# Reshaping a minibinder against a Gemmata phosphatase

A phenylalanine on a loop sat in the middle of the site, flanked by an arginine, serines and a scattering of acidic side chains. It belonged to our target, a dual specificity protein phosphatase family protein from Gemmata. Every structure and binding effect described here was computed, and none was measured.

The target sequence: MAAPKEIVFMSQSRAEAYDPRPTDAIISITDRDKPPADLYRGWCAELRISFDDVNPIEFPVDPDEGLLEIQEEQIQQIATFVLSLPENCETVAVHCRFGQSRSAGVARAVCHHFGLYFPPDYDCFNNFVFTRVRDALRSKSGAELGAAPNPS

The starting binder, 74 residues long: QRSPARSKRKRRPLKMRIRAFAAHFGAEDDPRFDELLKMLDDGADLEEIERLYEELADDYRAEWFRRRRARRQQ

Co-folded model of the target and the binder:
Amino acid sequence: MAAPKEIVFMSQSRAEAYDPRPTDAIISITDRDKPPADLYRGWCAELRISFDDVNPIEFPVDPDEGLLEIQEEQIQQIATFVLSLPENCETVAVHCRFGQSRSAGVARAVCHHFGLYFPPDYDCFNNFVFTRVRDALRSKSGAELGAAPNPS
Amino acid sequence: QRSPARSKRKRRPLKMRIRAFAAHFGAEDDPRFDELLKMLDDGADLEEIERLYEELADDYRAEWFRRRRARRQQ
């Protein structure tokens, strides 16, 4: 229902130092072998997920490496979270370890969905994360509306 | 957790990520990136490398968005 006005992405250190307003929501992405981020209280919504920064299409995952890309249930969790934001939500922050790749991929997909600006020449984002989250947002929005009056 | 093998496997993806970042921001000549890459090659502590990279990435990203904001106002 709510459409945020701004999407930002940042490193874990920046997210941990961020003192949220009651209108700020966060998606906290951590590596699978790391503890959860130590965030301030006061976010209007929080989603915590763990997956590694890999793109299995470009670099097939070797099972012996122990790294795991974003999974379908996590993709759906992000999409559901973003589509059920509180009415007062103005900003969605997304963080990962370095604020470079995973969080940027999510942020880009959310910006694309809501028609918000994302710098078109920023190319360090995880494209697998971007593509999967973008497609999930599109699918859930279409299914939730039934026959969308203006299918985009 | 499979400590030494798992830790070694994380170095190559991190090295590639650091190189891509430096290339994107035109920062290949900043000696701090060379230092991080050498630390990775030398087998230095991965948590220390990640901490230093996070700081460097934060600095570059903040400046990059500042410059882009300025260009959009022209």

The binder faced the target with its first and third helices. Each design was built on the current lead and compared with it, beginning with this starting sequence.

## Phenylalanine in place of Arg6, histidine in place of Asp58

With these two replacements, predicted affinity fell. On the first helix, Phe6 lay against the target's Asp33, Gly66 and Leu67, but gave up arginine's hydrogen bond to the Gly66 backbone. On the third, Asp58 had hydrogen-bonded to the target's Ser11 and formed a salt bridge with Arg14, which histidine only grazed. The polar losses may have outweighed the new packing.

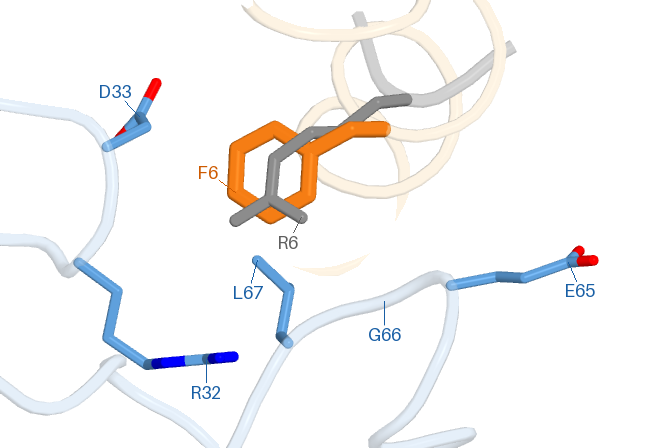
Phenylalanine (orange) in place of Arg6 (gray), with target residues including Asp33, Gly66 and Leu67 in blue. Here and below, any dashes link polar atoms that lie close in one sampled model; the description keeps to bonds found in a majority of the models.

## Glutamine in place of Phe65

This design underperformed badly in silico. Phe65, late in the third helix, had rested on the target's Phe9 and Pro119, and with glutamine the binder could not be placed reliably. The starting design seemed to depend on that nonpolar contact.

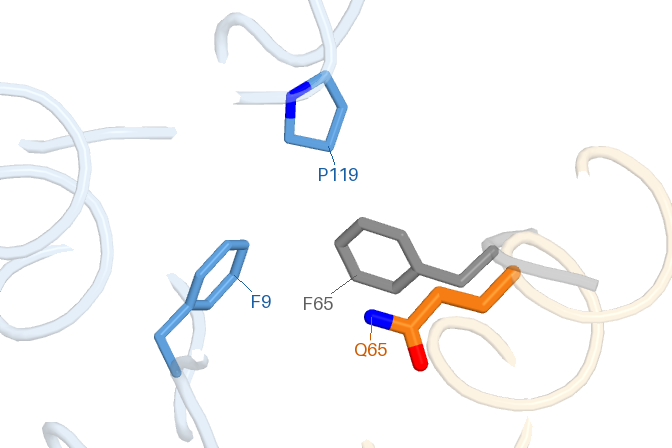
Glutamine in place of Phe65, with the target's Phe9 and Pro119.

## Phenylalanine in place of Leu14, glutamine in place of Tyr53

Predicted affinity fell steeply for this pair. Leu14 and Tyr53 had met the target's Phe98 from different helices, and the tyrosine had also hydrogen-bonded to its Gln100. No trustworthy complex emerged. Disturbed packing around Phe98 was a plausible cause, though neither replacement was tested alone.

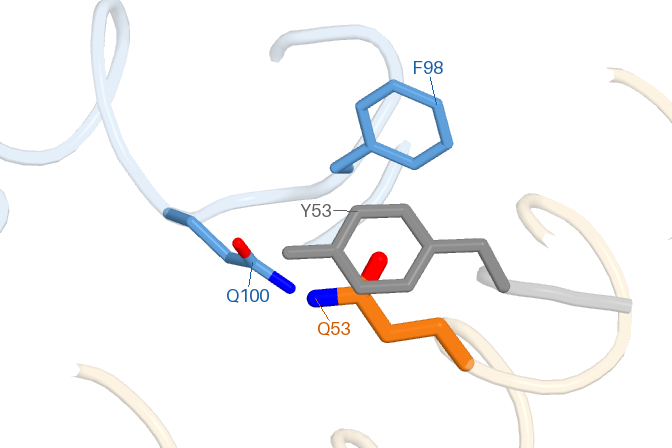
Glutamine in place of Tyr53, with the target's Phe98 and Gln100.

## Methionine in place of both Phe21 and Asp58

The double methionine design underperformed in silico. Met21 preserved the contact with the target's Gln100 and added Cys124. Met58 still leaned on the target's Arg14, but without the salt bridge or the hydrogen bond to Ser11. Elsewhere, the binder's Arg17 and Arg61 lost hydrogen bonds to the central loop. Both designs lacking Asp58 had fared worse, hinting that its carboxylate mattered.

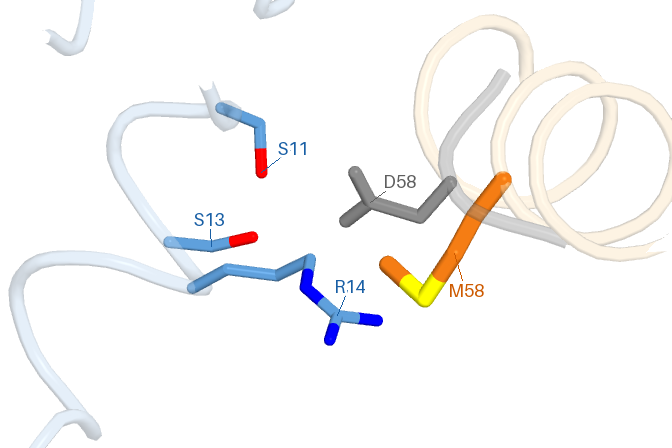
Methionine in place of Asp58, near the target's Ser11, Ser13 and Arg14.

## Leucine in place of both Arg51 and Glu54

Here came a large fall in predicted affinity. Arg51 had only brushed the target's Arg97, whereas Glu54 had formed a salt bridge with it and hydrogen-bonded to both the backbone and side chain of the target's Ser13. Leucine could offer none of those bonds. That made Glu54 the likelier loss, although there was no dependable bound structure to inspect.

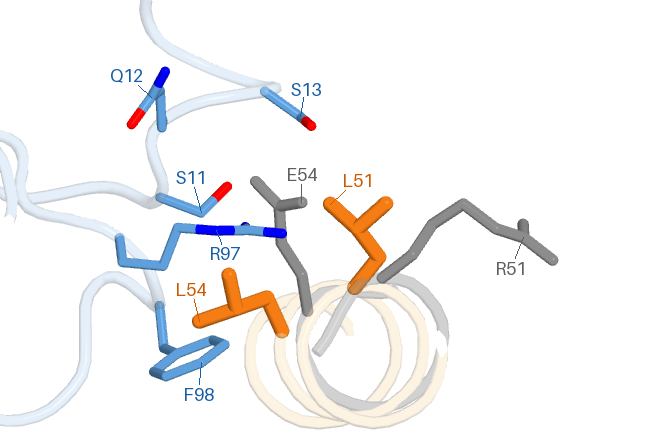
Leucine in place of Arg51 and Glu54, overlaid on the earlier design's pose near the target's Ser13, Arg97 and Phe98.

## Lysine in place of Ala20

Predicted affinity rose, and this design became the current lead. Alanine, on the first helix, had scarcely reached the target's Cys124, while lysine settled against it. No salt bridge appeared, so the benefit probably came from the reach of the longer side chain.

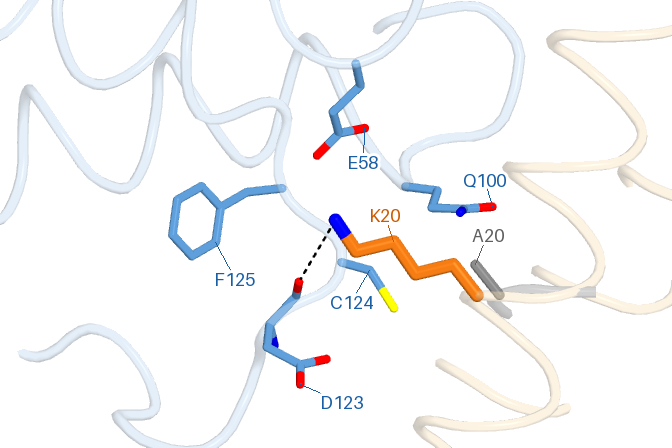
Lysine in place of Ala20, with the target's Glu58, Asp123 and Cys124.

## Leucine in place of Arg6, aspartate in place of His24, methionine in place of Tyr53

Together, these underperformed the current lead by a wide margin in silico. Position 6 had no stable contact before or after. Asp24 still touched the target's Cys124 but lost histidine's contact with Tyr122 and hydrogen bond to Asp123, and it brought negative charge toward an acidic loop. Met53 stayed on the target's Phe98 without bonding to Gln100. Either of the latter two replacements could have been costly.

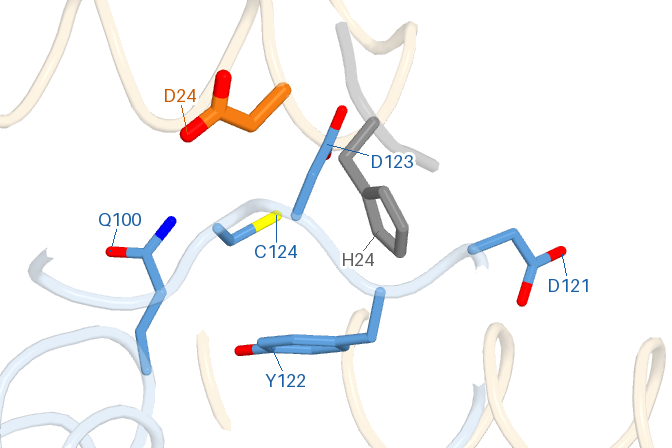
Aspartate in place of His24, near the target's Tyr122, Asp123 and Cys124.

## Tyrosine in place of Lys20, isoleucine in place of both Tyr53 and Trp64

Predicted affinity fell sharply, and the binder's position became uncertain. Three contact patches had changed at once: Lys20 on the target's Cys124, Tyr53 on its Phe98 and Gln100, and Trp64 on its Pro119, Asp121 and Tyr122. Short, branched isoleucines may have been poor substitutes for broad rings, but the effects could not be separated.

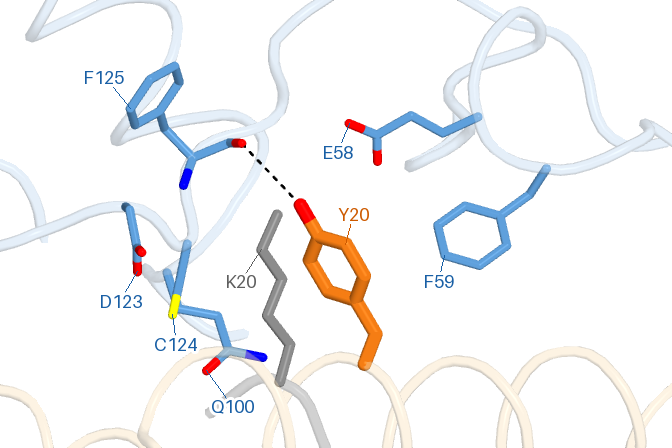
Tyrosine in place of Lys20, with the target's Phe59, Cys124 and Phe125.

## Leucine in place of Gln73

This replacement left predicted affinity about level, and it was not kept. Neither side chain engaged the target from the far end of the third helix. Added packing between the binder's Asp58 and the target's Arg14 made no evident difference.

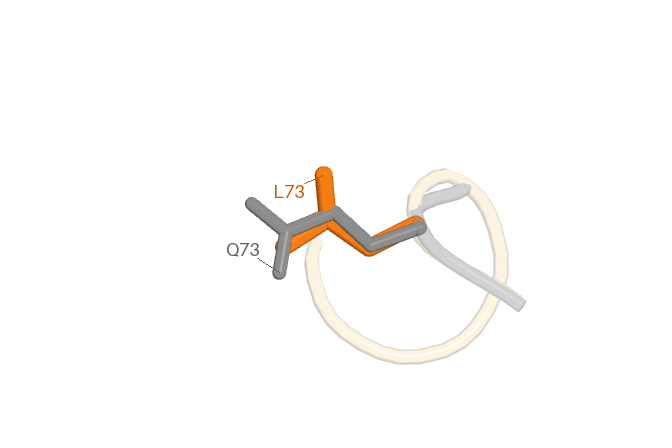
Leucine in place of Gln73, with no target residue near enough to draw.

## Leucine in place of Arg17, glutamine in place of Phe65

This pair outperformed the current lead in silico, and both were carried forward alongside Lys20. Leu17 surrendered arginine's salt bridge with the target's Asp53, but nestled against Phe98 and Gln100 and kept its own backbone hydrogen bond to Gln100. Gln65 let go of the target's Phe9 and Pro119, while the binder's Asp58 gained a hydrogen bond to the target's Ser13.

Gln65 alone had been very damaging in the starting design. Perhaps leucine's nonpolar fit at the centre, or the presence of Lys20, made the outer contact dispensable.

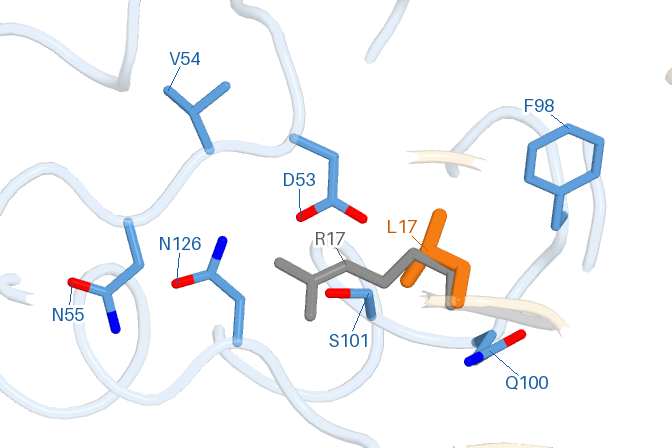
Leucine in place of Arg17, among the target's Asp53, Phe98 and Gln100.

## Phenylalanine in place of Leu14, glutamine in place of Arg68

Predicted affinity hardly moved, so the current lead stood. Phe14 lay on the target's Phe98 as leucine had, and position 68 exchanged contact with the target's Pro119 for a hydrogen bond to Tyr117. This tolerance of Phe14 suggested that its earlier pairing had suffered mainly from losing Tyr53, although the backgrounds differed.

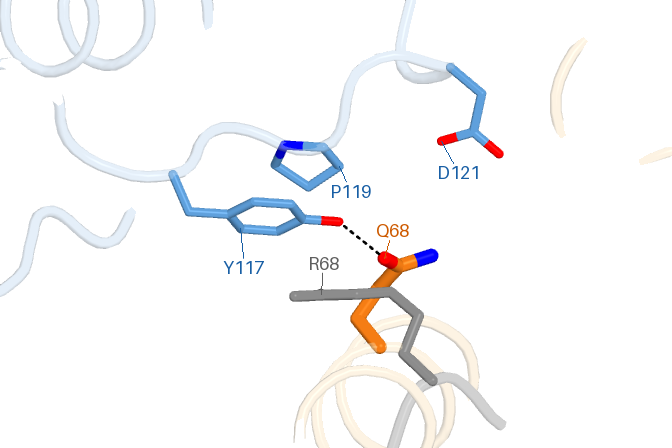
Glutamine in place of Arg68, with the target's Tyr117, Pro119 and Asp121.

## Isoleucine in place of Glu54

With this single replacement, predicted affinity fell a long way. Isoleucine retained contact with the target's Phe98 but lost the Arg97 salt bridge, the Ser13 hydrogen bonds and the packing against Ser11 and Ser13. The binder's Asp58 also lost its bond to Ser13. This was the cleanest evidence that the spot favored a carboxylate, able both to accept hydrogen bonds and to pair with a positive charge.

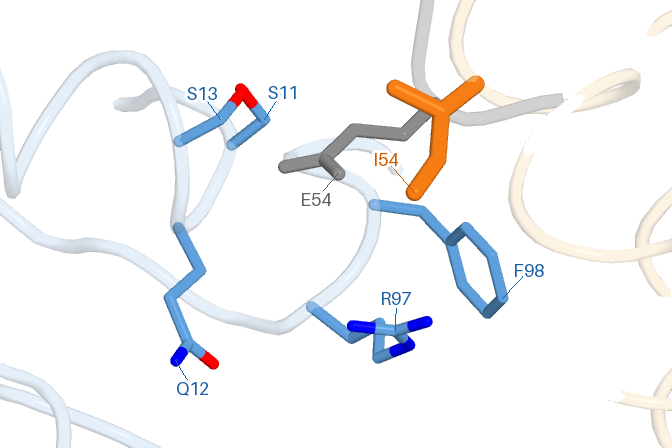
Isoleucine in place of Glu54, beside the target's Ser11, Ser13, Arg97 and Phe98.

## Glycine in place of Leu17, glutamate in place of Arg51

The resulting design underperformed in silico. Gly17 kept the backbone hydrogen bond to the target's Gln100 but had no side chain to lay against it or Phe98. Position 51 remained at the fringe of the target's Arg97 despite the reversed charge. Lost packing, perhaps with glycine's tendency to loosen helices, seemed the likelier explanation.

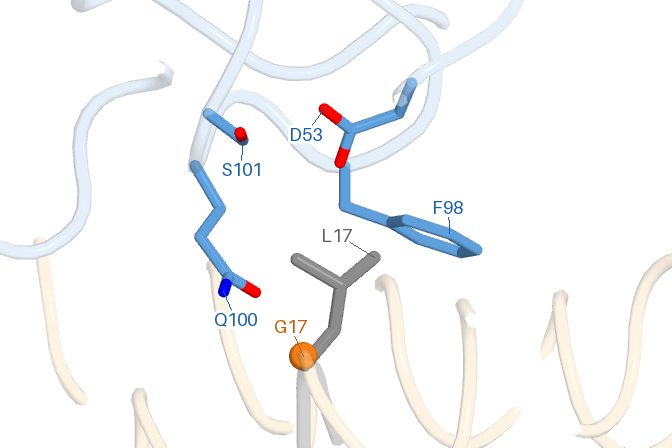
Glycine in place of Leu17, with the target's Asp53, Phe98 and Gln100.

## Leucine in place of Gln73, revisited

Tried on the newer lead, this replacement again performed about equally in silico and was set aside. Position 73 still had no lasting partner on the target.

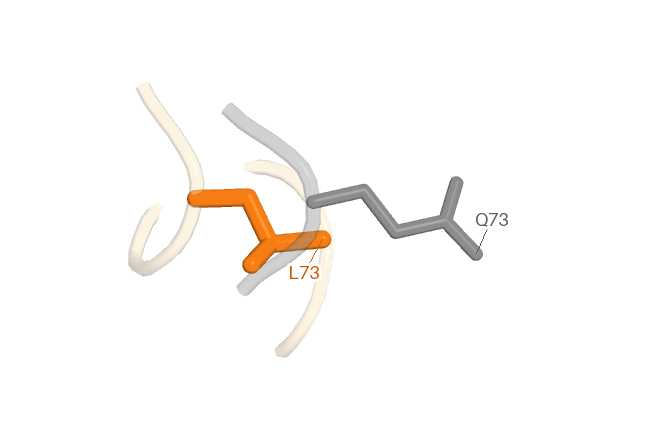
Leucine in place of Gln73, too far from the target for any of its residues to appear.

## Glutamine in place of both Leu17 and Arg61, lysine in place of Glu47

Predicted affinity fell heavily with this trio. Gln17 hydrogen-bonded to the target's Gln100 but left Phe98. Lys47 broke the salt bridge with the target's Lys34, whose charge it now shared. Arg61 had bonded to the target backbone at Phe98 and Gly99, and the shorter glutamine held only Gly99. The binder's Glu54 also lost some contacts, so the damage may have been spread across the interface.

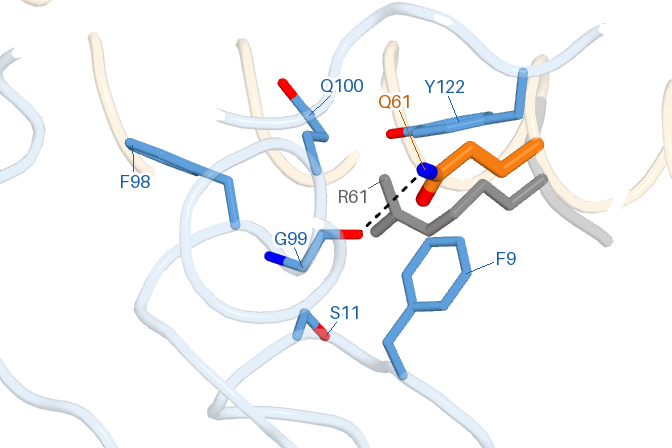
Glutamine in place of Arg61, near the target's Phe98, Gly99 and Gln100.

## Glutamine in place of Pro13, tyrosine in place of Trp64, asparagine in place of Gln74

This design outperformed the current lead in silico, and all three replacements were kept. Pro13 had only skimmed the target's Leu67, whereas Gln13 hydrogen-bonded to the backbone of its Asp53. Tyr64 lost tryptophan's contacts with the target's Pro119 and Tyr122, and terminal position 74 stayed unengaged.

Meanwhile, the binder's Ser3 bonded to the backbone of the target's Asp64, and its Ala5 met the target's Asp64 and Glu65. Removing proline may have let the first helix sit better, though no design isolated that effect.

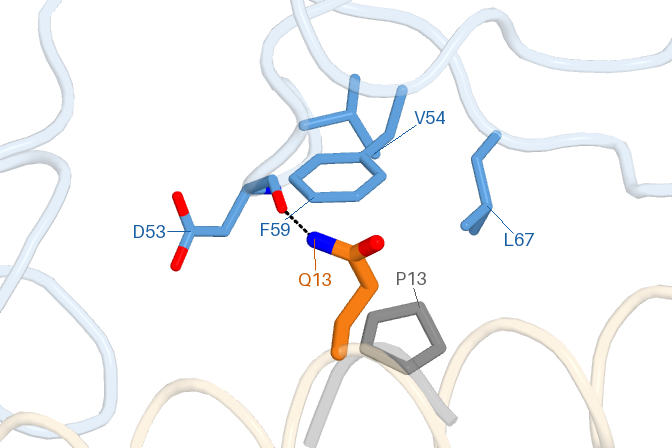
Glutamine in place of Pro13, with the target's Asp53, Val54, Phe59 and Leu67.

## The replacements taken together

That last design was the best overall, with predicted affinity far above the start and a confidently modelled interface. It carried Gln13, Leu17, Lys20, Tyr64, Gln65 and Asn74.

Its sequence: QRSPARSKRKRRQLKMLIRKFAAHFGAEDDPRFDELLKMLDDGADLEEIERLYEELADDYRAEYQRRRRARRQN

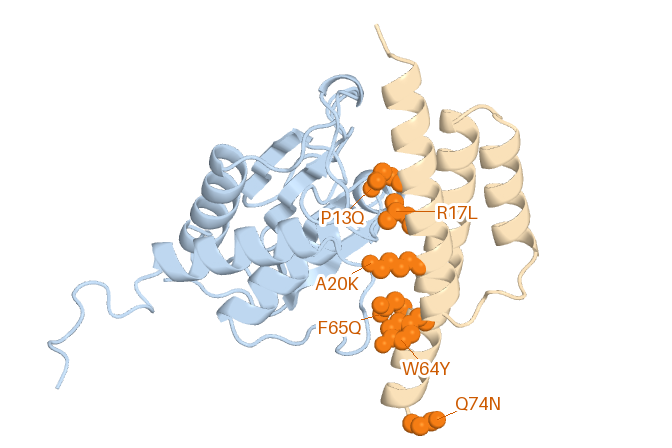
The whole final complex, with the target in pale blue, the binder in pale orange and the side chains that differ from the start as orange spheres.

## What this target wanted from a binder

The predictions favored nonpolar packing around the target's Phe98: leucine or phenylalanine at binder position 14, leucine at 17, and tyrosine at 53, which also bonded to the target's Gln100. Beside that core they favored acids, most clearly Glu54 for the target's Ser13 and Arg97, and more tentatively Asp58 for its Ser11 and Arg14. Along the first helix, they preferred lysine to alanine at 20, reaching the target's Cys124, and possibly glutamine to proline at 13. The binder's His24, Glu47 and Arg61 looked worth keeping, though each was changed only in combination.

The predictions argued against hydrophobic replacements for those two acids, against giving up Tyr53, and, less directly, against glycine or glutamine at 17. Leucine at 73 offered nothing, and Phe65 could be spared only in a design that also carried Leu17 and Lys20.